# Mutating a minibinder against the toxin RatA

The starting design is a 94-residue minibinder that lays its β-strands against those of RatA, the ribosome-associated toxin of an Actinomycetospora RatAB toxin-antitoxin module. All structures and binding effects described here are computed, and none has been measured.

Target sequence: MPDVTSSTVVPADAETAWRVVRDFDGLPAWHPGISASELEGDARADQVGAVRRLTLGDGGVVRESLVALDDRERRLTYAILDSPFPVRDYRSTIRVLPVTSSGECVVTWSVLFDCDLDEAERLSTLFGRDVFGTGLSGLVTYLSPAP

Starting binder: SIEEEIEEIEREEDIYVYRLKRFLLVVHGKKRTTKEDGEVSTDYEAQIEVFDLEGEEPEEVLKERFFDKADSLDDFLDKKIKLVKRVVDENEGN

Predicted starting complex, target first:
Amino acid sequence: MPDVTSSTVVPADAETAWRVVRDFDGLPAWHPGISASELEGDARADQVGAVRRLTLGDGGVVRESLVALDDRERRLTYAILDSPFPVRDYRSTIRVLPVTSSGECVVTWSVLFDCDLDEAERLSTLFGRDVFGTGLSGLVTYLSPAP
Amino acid sequence: SIEEEIEEIEREEDIYVYRLKRFLLVVHGKKRTTKEDGEVSTDYEAQIEVFDLEGEEPEEVLKERFFDKADSLDDFLDKKIKLVKRVVDENEGN
């Protein structure tokens, strides 16, 4: 069962970064690989059980449900309901951790999922580098002051 | 087949952030307890990332994974953090 984590330092305090990260429908604003997002039905973006329908840059569609949102711990957990990826039991968490000695924070993005053995290395790289790494780099840019 | 007979019965993990001068260490510690043919074993893993905060943007300068036996998750992490801190200190300013 692959277990992948990527992290970055963000040039904003934890609360500022968390306000962006906690918006379950806001992923396209900062993740360059996601072209669109919409919530299915009448759910709110902070409602457990909300489903976001993501359109990827290549036109692929991913549907994900919000499993947990914890504002005290600045932690958001979601699961894939439907996607073009050959994964099973995909559960991912984003956390925002303050850096007490500065106005910066750390954002970590992790996942545990099941897949066929011959897909494990490829999917681990896809999620760790291409999804999480690219997304976290986009978050840094989004929260950086303009030049 | 090892995969067919191995059952994960416990997983404990947490994330720690440490400042070391201009560097920031992000430590993701994991304890996993598994059962294979009635025999219980515990494995410890850590991923340690080091970010250099000097400059306009933070830069990841190290990402290492560690696997070892230990008496506890805390003992395991303390040892690996000390190792990484020493490596970072020895390379600073040179």
């Amino acid at each position: 069962m692959p277990d992948v984590t990527s992290s970055t330092v963000v040039p904003a305090d934890a609360e500022t970064a968390w306000r962006v990260v906690r918006d379950f429908d806001g992923l396209p604003a900062w993740h360059p690989g996601i072209s669109a997002s919409e919530l299915e039905g009448d759910a709110r973006a902070d409602q457990v059980g909300a489903v976001r329908r993501l359109t990827l840059g290549d036109g692929g569609v991913v549907r994900e449900s919000l499993v947990a949102l914890d504002d005290r711990e600045r932690r958001l957990t979601y699961a894939i309901l439907d996607s073009p990826f050959p994964v099973r039991d995909y559960r991912s968490t984003i956390r925002v951790l303050p850096v007490t000695s500065s106005g910066e924070c750390v954002v970590t993005w992790s996942v545990l999922f099941d897949c066929d053995l011959d897909e494990a290395e490829r999917l681990s790289t896809l999620f760790g580098r291409d999804v999480f790494g690219t997304g976290l780099s986009g978050l840094v840019t989004y929260l950086s002051p303009a030049p | 087949s090892i995969e067919e007979e191995i059952e994960e019965i416990e997983r404990e993990e947490d994330i720690y952030v440490y400042r070391l001068k201009r560097f920031l260490l992000v430590v993701h510690g994991k304890k996993r307890t598994t059962k294979e043919d009635g025999e219980v074993s515990t494995d410890y893993e850590a991923q340690i990332e080091v970010f250099d905060l000097e400059g306009e943007e933070p830069e990841e300068v190290l990402k290492e994974r560690f696997f070892d036996k230990a008496d506890s998750l805390d003992d395991f992490l303390d040892k690996k953090i000390k190792l990484v801190k020493r490596v970072v200190d020895e390379n600073e300013g040179n």

Binder residues I15, V17, L24 and V26 cover a largely nonpolar target surface made of V9, L97, V99, V106 and T108. Along the target's first strand, the binder's H28, Q47, E49 and K63 hydrogen-bond to T5 or S7, while its F51 rests on S7, T8 and V9. The binder's R11 and K30 form salt bridges with target D3.

Each trial mutates the baseline, the best design so far, and is judged against it.

## Trial 1: E57I

E57I has no clear predicted consequence for complex formation. The glutamate, in a binder loop, has no stable contact with the target, and isoleucine only grazes V140 on a target helix, probably burying too little surface to matter. The starting design remains the baseline.

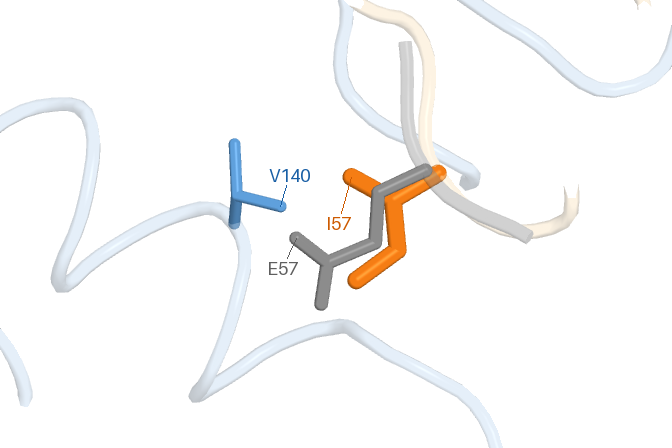
E57I near target V140, with the old side chain in gray, the new one in orange and target residues in blue. The close-ups each come from a single predicted structure, whose polar contacts are dashed; the text goes by what most predictions agree on, which may be fewer bonds.

## Trial 2: R19N

Carrying R19N, the binder is predicted to attach much less firmly. R19, on its second strand, hydrogen-bonds to target S101. Asparagine is polar too, but shorter and uncharged, so lost reach or charge may be the problem. No reliable bound structure emerges, and R19 stays.

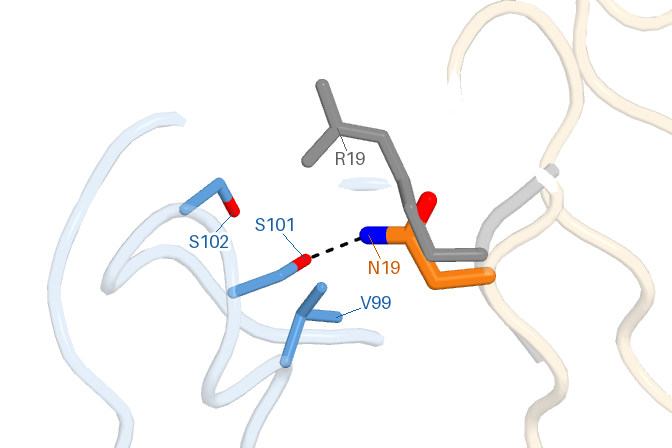
R19N with target V99, S101 and S102.

## Trial 3: E10F/E49R/E56R/E57I

Incorporating E10F/E49R/E56R/E57I is predicted to boost affinity. Binder positions 10, 56 and 57 previously had no lasting contacts. Now F10, on the first strand, lies against target L97, P98 and V106, a nonpolar patch that suits an aromatic ring. In the binder's loop, R56 hydrogen-bonds to the backbone of target P145 and leans on P147, while I57 meets target S144. On the fourth strand, R49 keeps the glutamate's bond to the target S7 backbone but gives up its other contacts with that serine.

The binder also shifts. Its E12 and E13 gain salt bridges with target R95 and R75, respectively, while its R11 loses the bridge to target D3. No single mutation can take the credit, and all four enter the baseline.

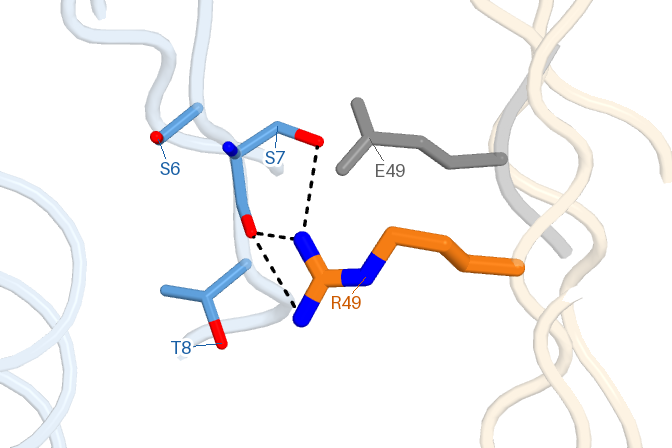
E49R beside target S6, S7 and T8.

## Trial 4: R19Y/F51R/L53M/P58K

For R19Y/F51R/L53M/P58K, the predicted consequence is a large loss in complex formation. In the baseline, R19 only skims target S101 and S102, and L53 rests on target E104. F51, on the binder's fourth strand, covers target T8 and V9, and its loop residue P58 covers target V9 and P11. Putting two positive charges around that valine may be costly, but the variant has no dependable pose to inspect. It is dropped.

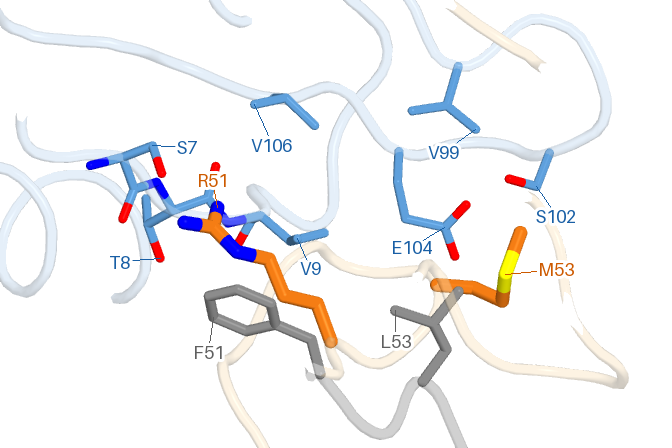
F51R and L53M overlaid on the baseline pose, with target residues including T8, V9 and E104.

## Trial 5: E13Q/I15V/R49K/F51H

With E13Q/I15V/R49K/F51H, the binder is expected to hold on far less firmly. Glutamine removes the charge that pairs E13 with target R75 and R95, and valine shortens the side chain touching target T108. Lysine replaces the arginine bonded to target S7, and histidine offers target T8 and V9 a more polar ring. Any of these could contribute. The complex cannot be placed with confidence, and the baseline stands.

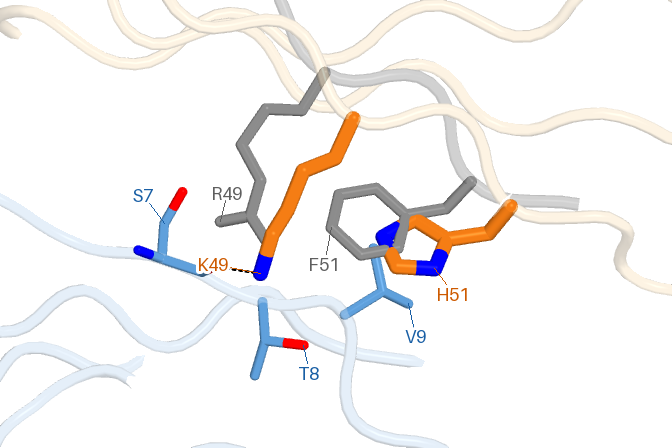
F51H and R49K alongside target S7, T8 and V9.

## Trial 6: E13S

Introducing E13S sharply reduces predicted affinity. From a binder loop, E13 bridges the target's R75 and R95. Serine has neither the charge nor the length to do this, and no convincing pose remains. As the only change, it points to these salt bridges as an anchor. E13 is retained.

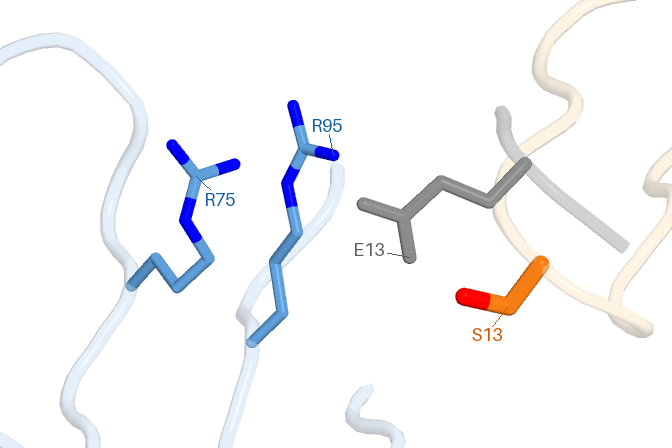
E13S facing target R75 and R95.

## Trial 7: H28N

H28N brings a large predicted loss in binding. The histidine, on the binder's third strand, sits against target T5. Asparagine can mimic some of histidine's hydrogen bonding but offers less surface, which suggests that the ring's fit matters. The variant finds no trustworthy binding mode and is set aside.

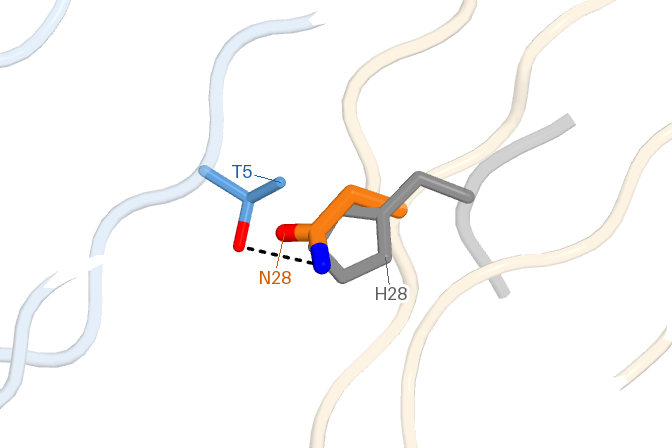
H28N next to target T5.

## Trial 8: F10L/E12D/F51V/R56S

Carrying F10L/E12D/F51V/R56S, the binder is predicted to attach much more weakly. Every substitution shrinks a contacting side chain: F10 at the target's L97 patch, E12 at target R95, F51 at target T8 and V9, and R56 at target P145 and P147. Lost reach and coverage are plausible causes, though without a credible pose the blame cannot be divided. The baseline is unchanged.

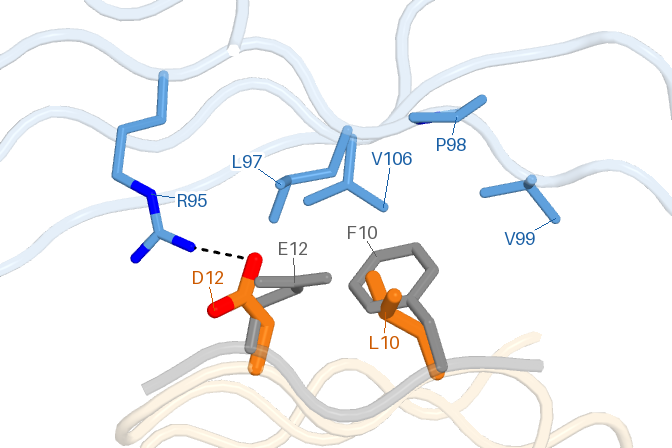
F10L and E12D with target R95, L97, P98, V99 and V106.

## Trial 9: I15T

Incorporating I15T is expected to raise affinity. On the binder's second strand, isoleucine contacts target T108, whereas threonine contacts target L97. Elsewhere, binder K30 and Q47 gain hydrogen bonds to the backbone of target D3 and T5, respectively, although R49 loses its bond to target S7 and E12 nears the like-charged target E73.

Threonine keeps the branched shape that suits a strand, and its smaller size may let the neighbors settle better. I15T joins the baseline.

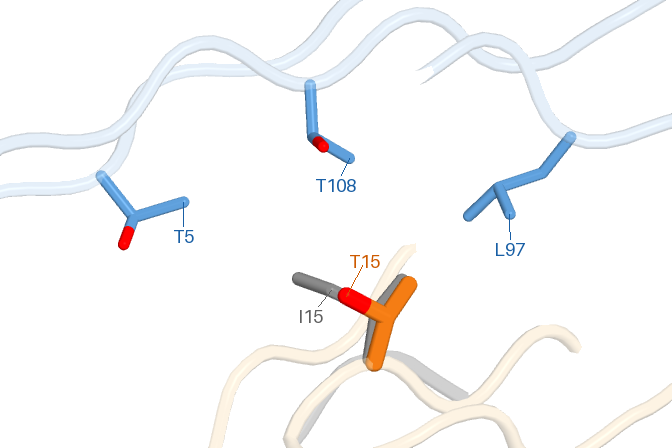
I15T among target T5, L97 and T108.

## Trial 10: K30A

The computed consequence of K30A is a large loss in complex formation. K30, on the binder's third strand, hydrogen-bonds to the backbone of target D3. Alanine makes no steady contact, and the bond from binder Q47 to target T5 disappears too. The lysine seems to secure this end of the interface, and it stays.

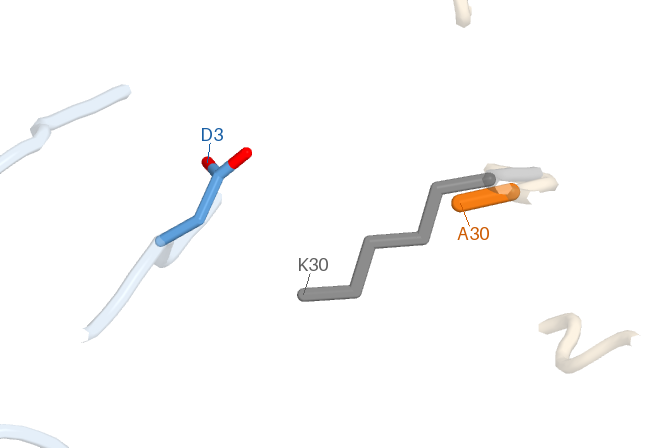
K30A opposite target D3.

## Trial 11: R49E

With R49E, the binder is predicted to attach less firmly. Arginine only brushes target T5, S6 and S7, while the restored glutamate hydrogen-bonds to S7. Binder E12 also loses touch with target L97. These contacts do not readily explain the result, but they show that an added hydrogen bond need not improve a design. R49 is kept.

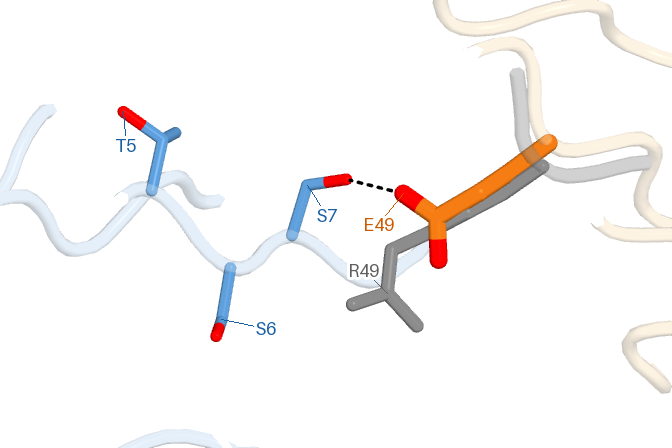
R49E along target T5, S6 and S7.

## Trial 12: Q47I/R49Q/I57L/P58F

Introducing Q47I/R49Q/I57L/P58F greatly lowers predicted affinity. On the binder's fourth strand, isoleucine cannot replace Q47's side-chain bond to the target T5 backbone, and glutamine removes the charge at 49. In the loop, leucine reshapes the side chain that meets target S144, and phenylalanine may crowd the proline's place at target V9 and P11. No reliable pose distinguishes these possibilities, and none of the mutations is kept.

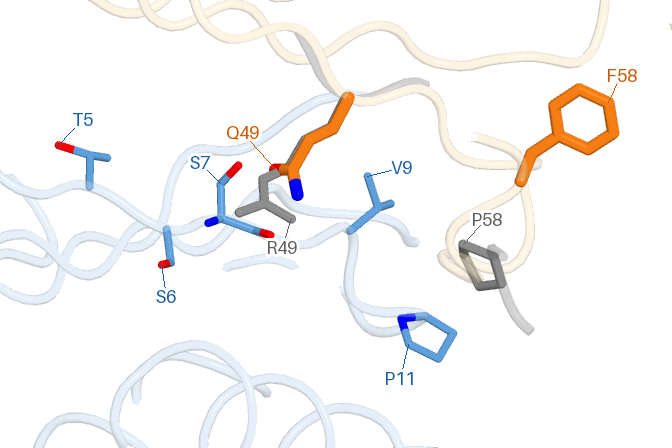
R49Q and P58F superimposed on the baseline pose, with target T5, S6, S7, V9 and P11.

## Trial 13: I9L/F10L/V26A/H28Y

For I9L/F10L/V26A/H28Y, the predicted effect on binding is a heavy loss. Binder I9, F10 and V26 cover target V99, L97 and V106, respectively, and the replacements reshape or thin that layer. Tyrosine also puts a larger ring where H28 touches target T5 and hydrogen-bonds to S7. Poorer fit is a reasonable guess, but the bound arrangement is too uncertain to tell. The baseline holds.

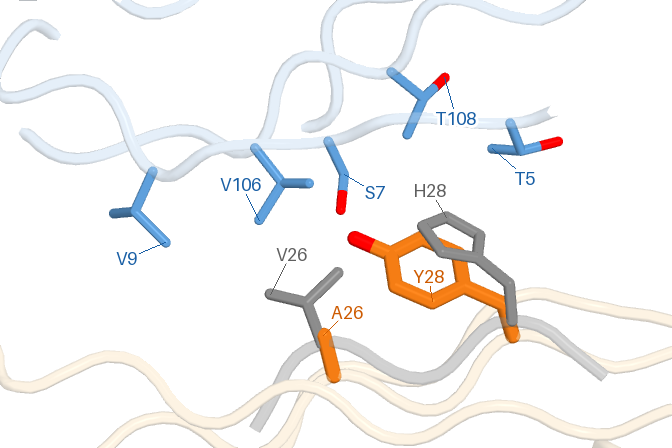
H28Y and V26A placed on the baseline pose, with target T5, S7, V9, V106 and T108.

## Trial 14: E13A/K30P/Q47Y/L53G

Carrying E13A/K30P/Q47Y/L53G, the binder is expected to attach far less firmly. A13 loses the salt bridges to target R75 and R95, P30 loses the bond to target D3, and G53 gives up a faint contact with target V9. Y47 trades the bond to target T5 for contact with S6 and a bond to the S7 backbone.

The binder shifts, and its R19 pairs with target E104 while its E12 leaves target R95. The new contacts apparently cannot offset losing E13 and K30, each costly to replace alone. The variant is discarded.

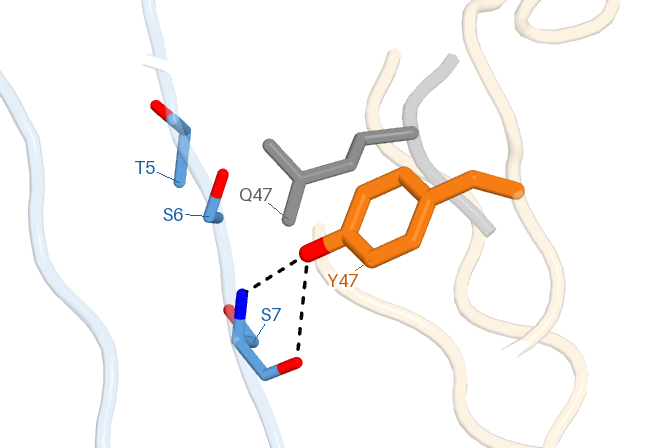
Q47Y with target T5, S6 and S7, the earlier binder overlaid on the new pose.

## Trial 15: K30I

Incorporating K30I is predicted to reduce affinity greatly. Like alanine, isoleucine makes no stable contact in place of the lysine's bond to target D3, and binder Q47 again lets go of target T5. Nonpolar bulk is no substitute, so the long side chain with its charged tip is probably what counts. K30 remains.

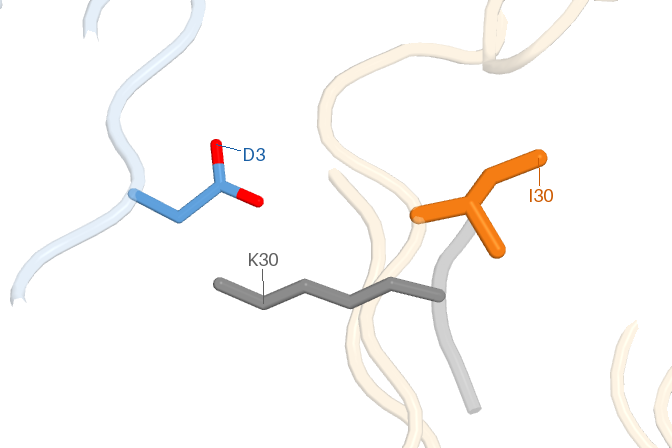
K30I across from target D3.

## Trial 16: V17I

V17I yields a predicted gain in complex formation. Valine, on the binder's second strand, hardly reaches target V106, while isoleucine nestles against both V99 and V106. Its extra carbon plausibly fills a nonpolar gap while preserving the branching that favors a strand. Binder K30 also gains packing against target D3, though E12 and T15 lose contact with target L97. V17I is carried forward.

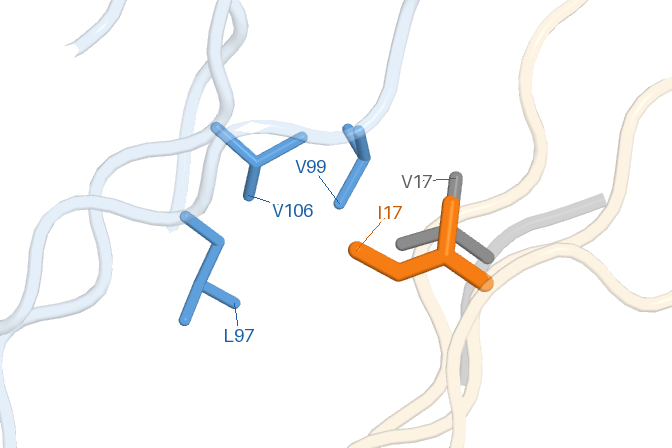
V17I with target L97, V99 and V106.

## Trial 17: F10L/R49H/R56L/P58L

With F10L/R49H/R56L/P58L, the modelled attachment is much weaker. L10 keeps target L97 but loses V99, and H49, like the arginine, only grazes the target's first strand. L56 cannot make arginine's bond to the target P145 backbone, and L58 keeps target V9 but loses P11. Binder I57 also leaves target S144. The loop's looser hold may contribute, though no mutation is isolated here. The baseline stays.

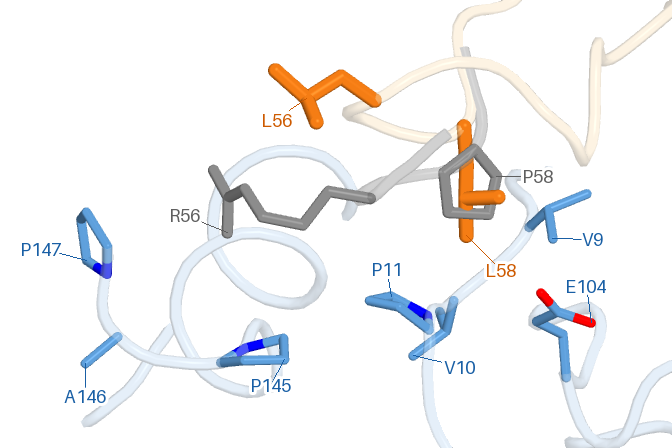
P58L and R56L with target residues including V9, P11, P145 and P147.

## Trial 18: E13Q

Introducing E13Q lowers predicted affinity. Glutamine is close to glutamate in size but neutral, and it keeps no steady contact with target R75 or R95. Together with E13S, this suggests that the negative charge itself matters. E13 stays.

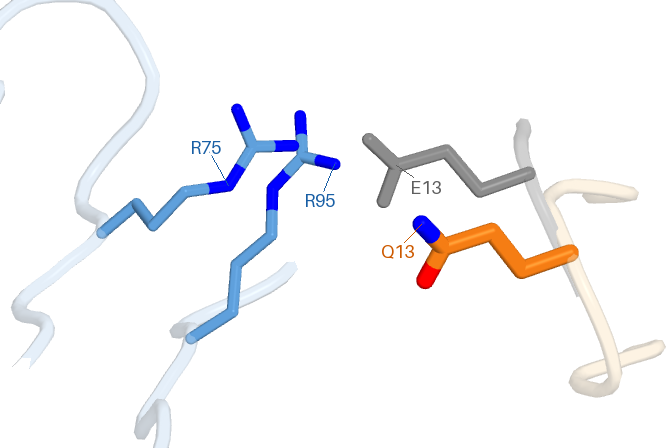
E13Q near target R75 and R95.

## The final design and what RatA wants

The best design is the one from trial 16, carrying E10F/I15T/V17I/E49R/E56R/E57I. It has a confidently modelled interface and is predicted to bind far better than the start.

Final binder: SIEEEIEEIFREEDTYIYRLKRFLLVVHGKKRTTKEDGEVSTDYEAQIRVFDLEGRIPEEVLKERFFDKADSLDDFLDKKIKLVKRVVDENEGN

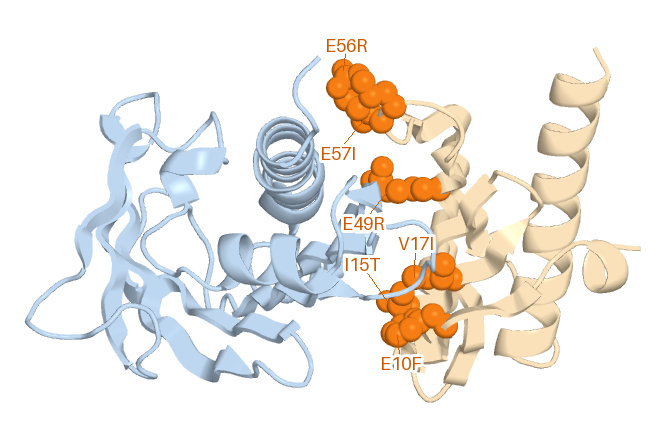
The final complex, with the target in pale blue, the binder in pale orange and side chains that differ from the start as orange spheres.

The predictions favor close nonpolar packing over target L97, V99 and V106, supplied by binder I9, F10, I17 and V26. The clearest evidence is isoleucine over valine at 17, although threonine over isoleucine at 15 shows that more bulk is not always better.

Around that patch, they favor specific polar partners: glutamate at binder position 13 for target R75 and R95, lysine at 30 for target D3, and histidine at 28 for target T5 and S7. Arginine is preferred to glutamate at 49 and, in the starting design, to asparagine at 19.

The binder's E12 at target R95, Q47 at T5, F51 and P58 around V9, and R56 at P145 also look worth keeping, though they were only changed in combinations. The main things the predictions warn against are removing the charge at 13 or 30, swapping the ring at 28 for a small amide, and trimming several contacting side chains at once.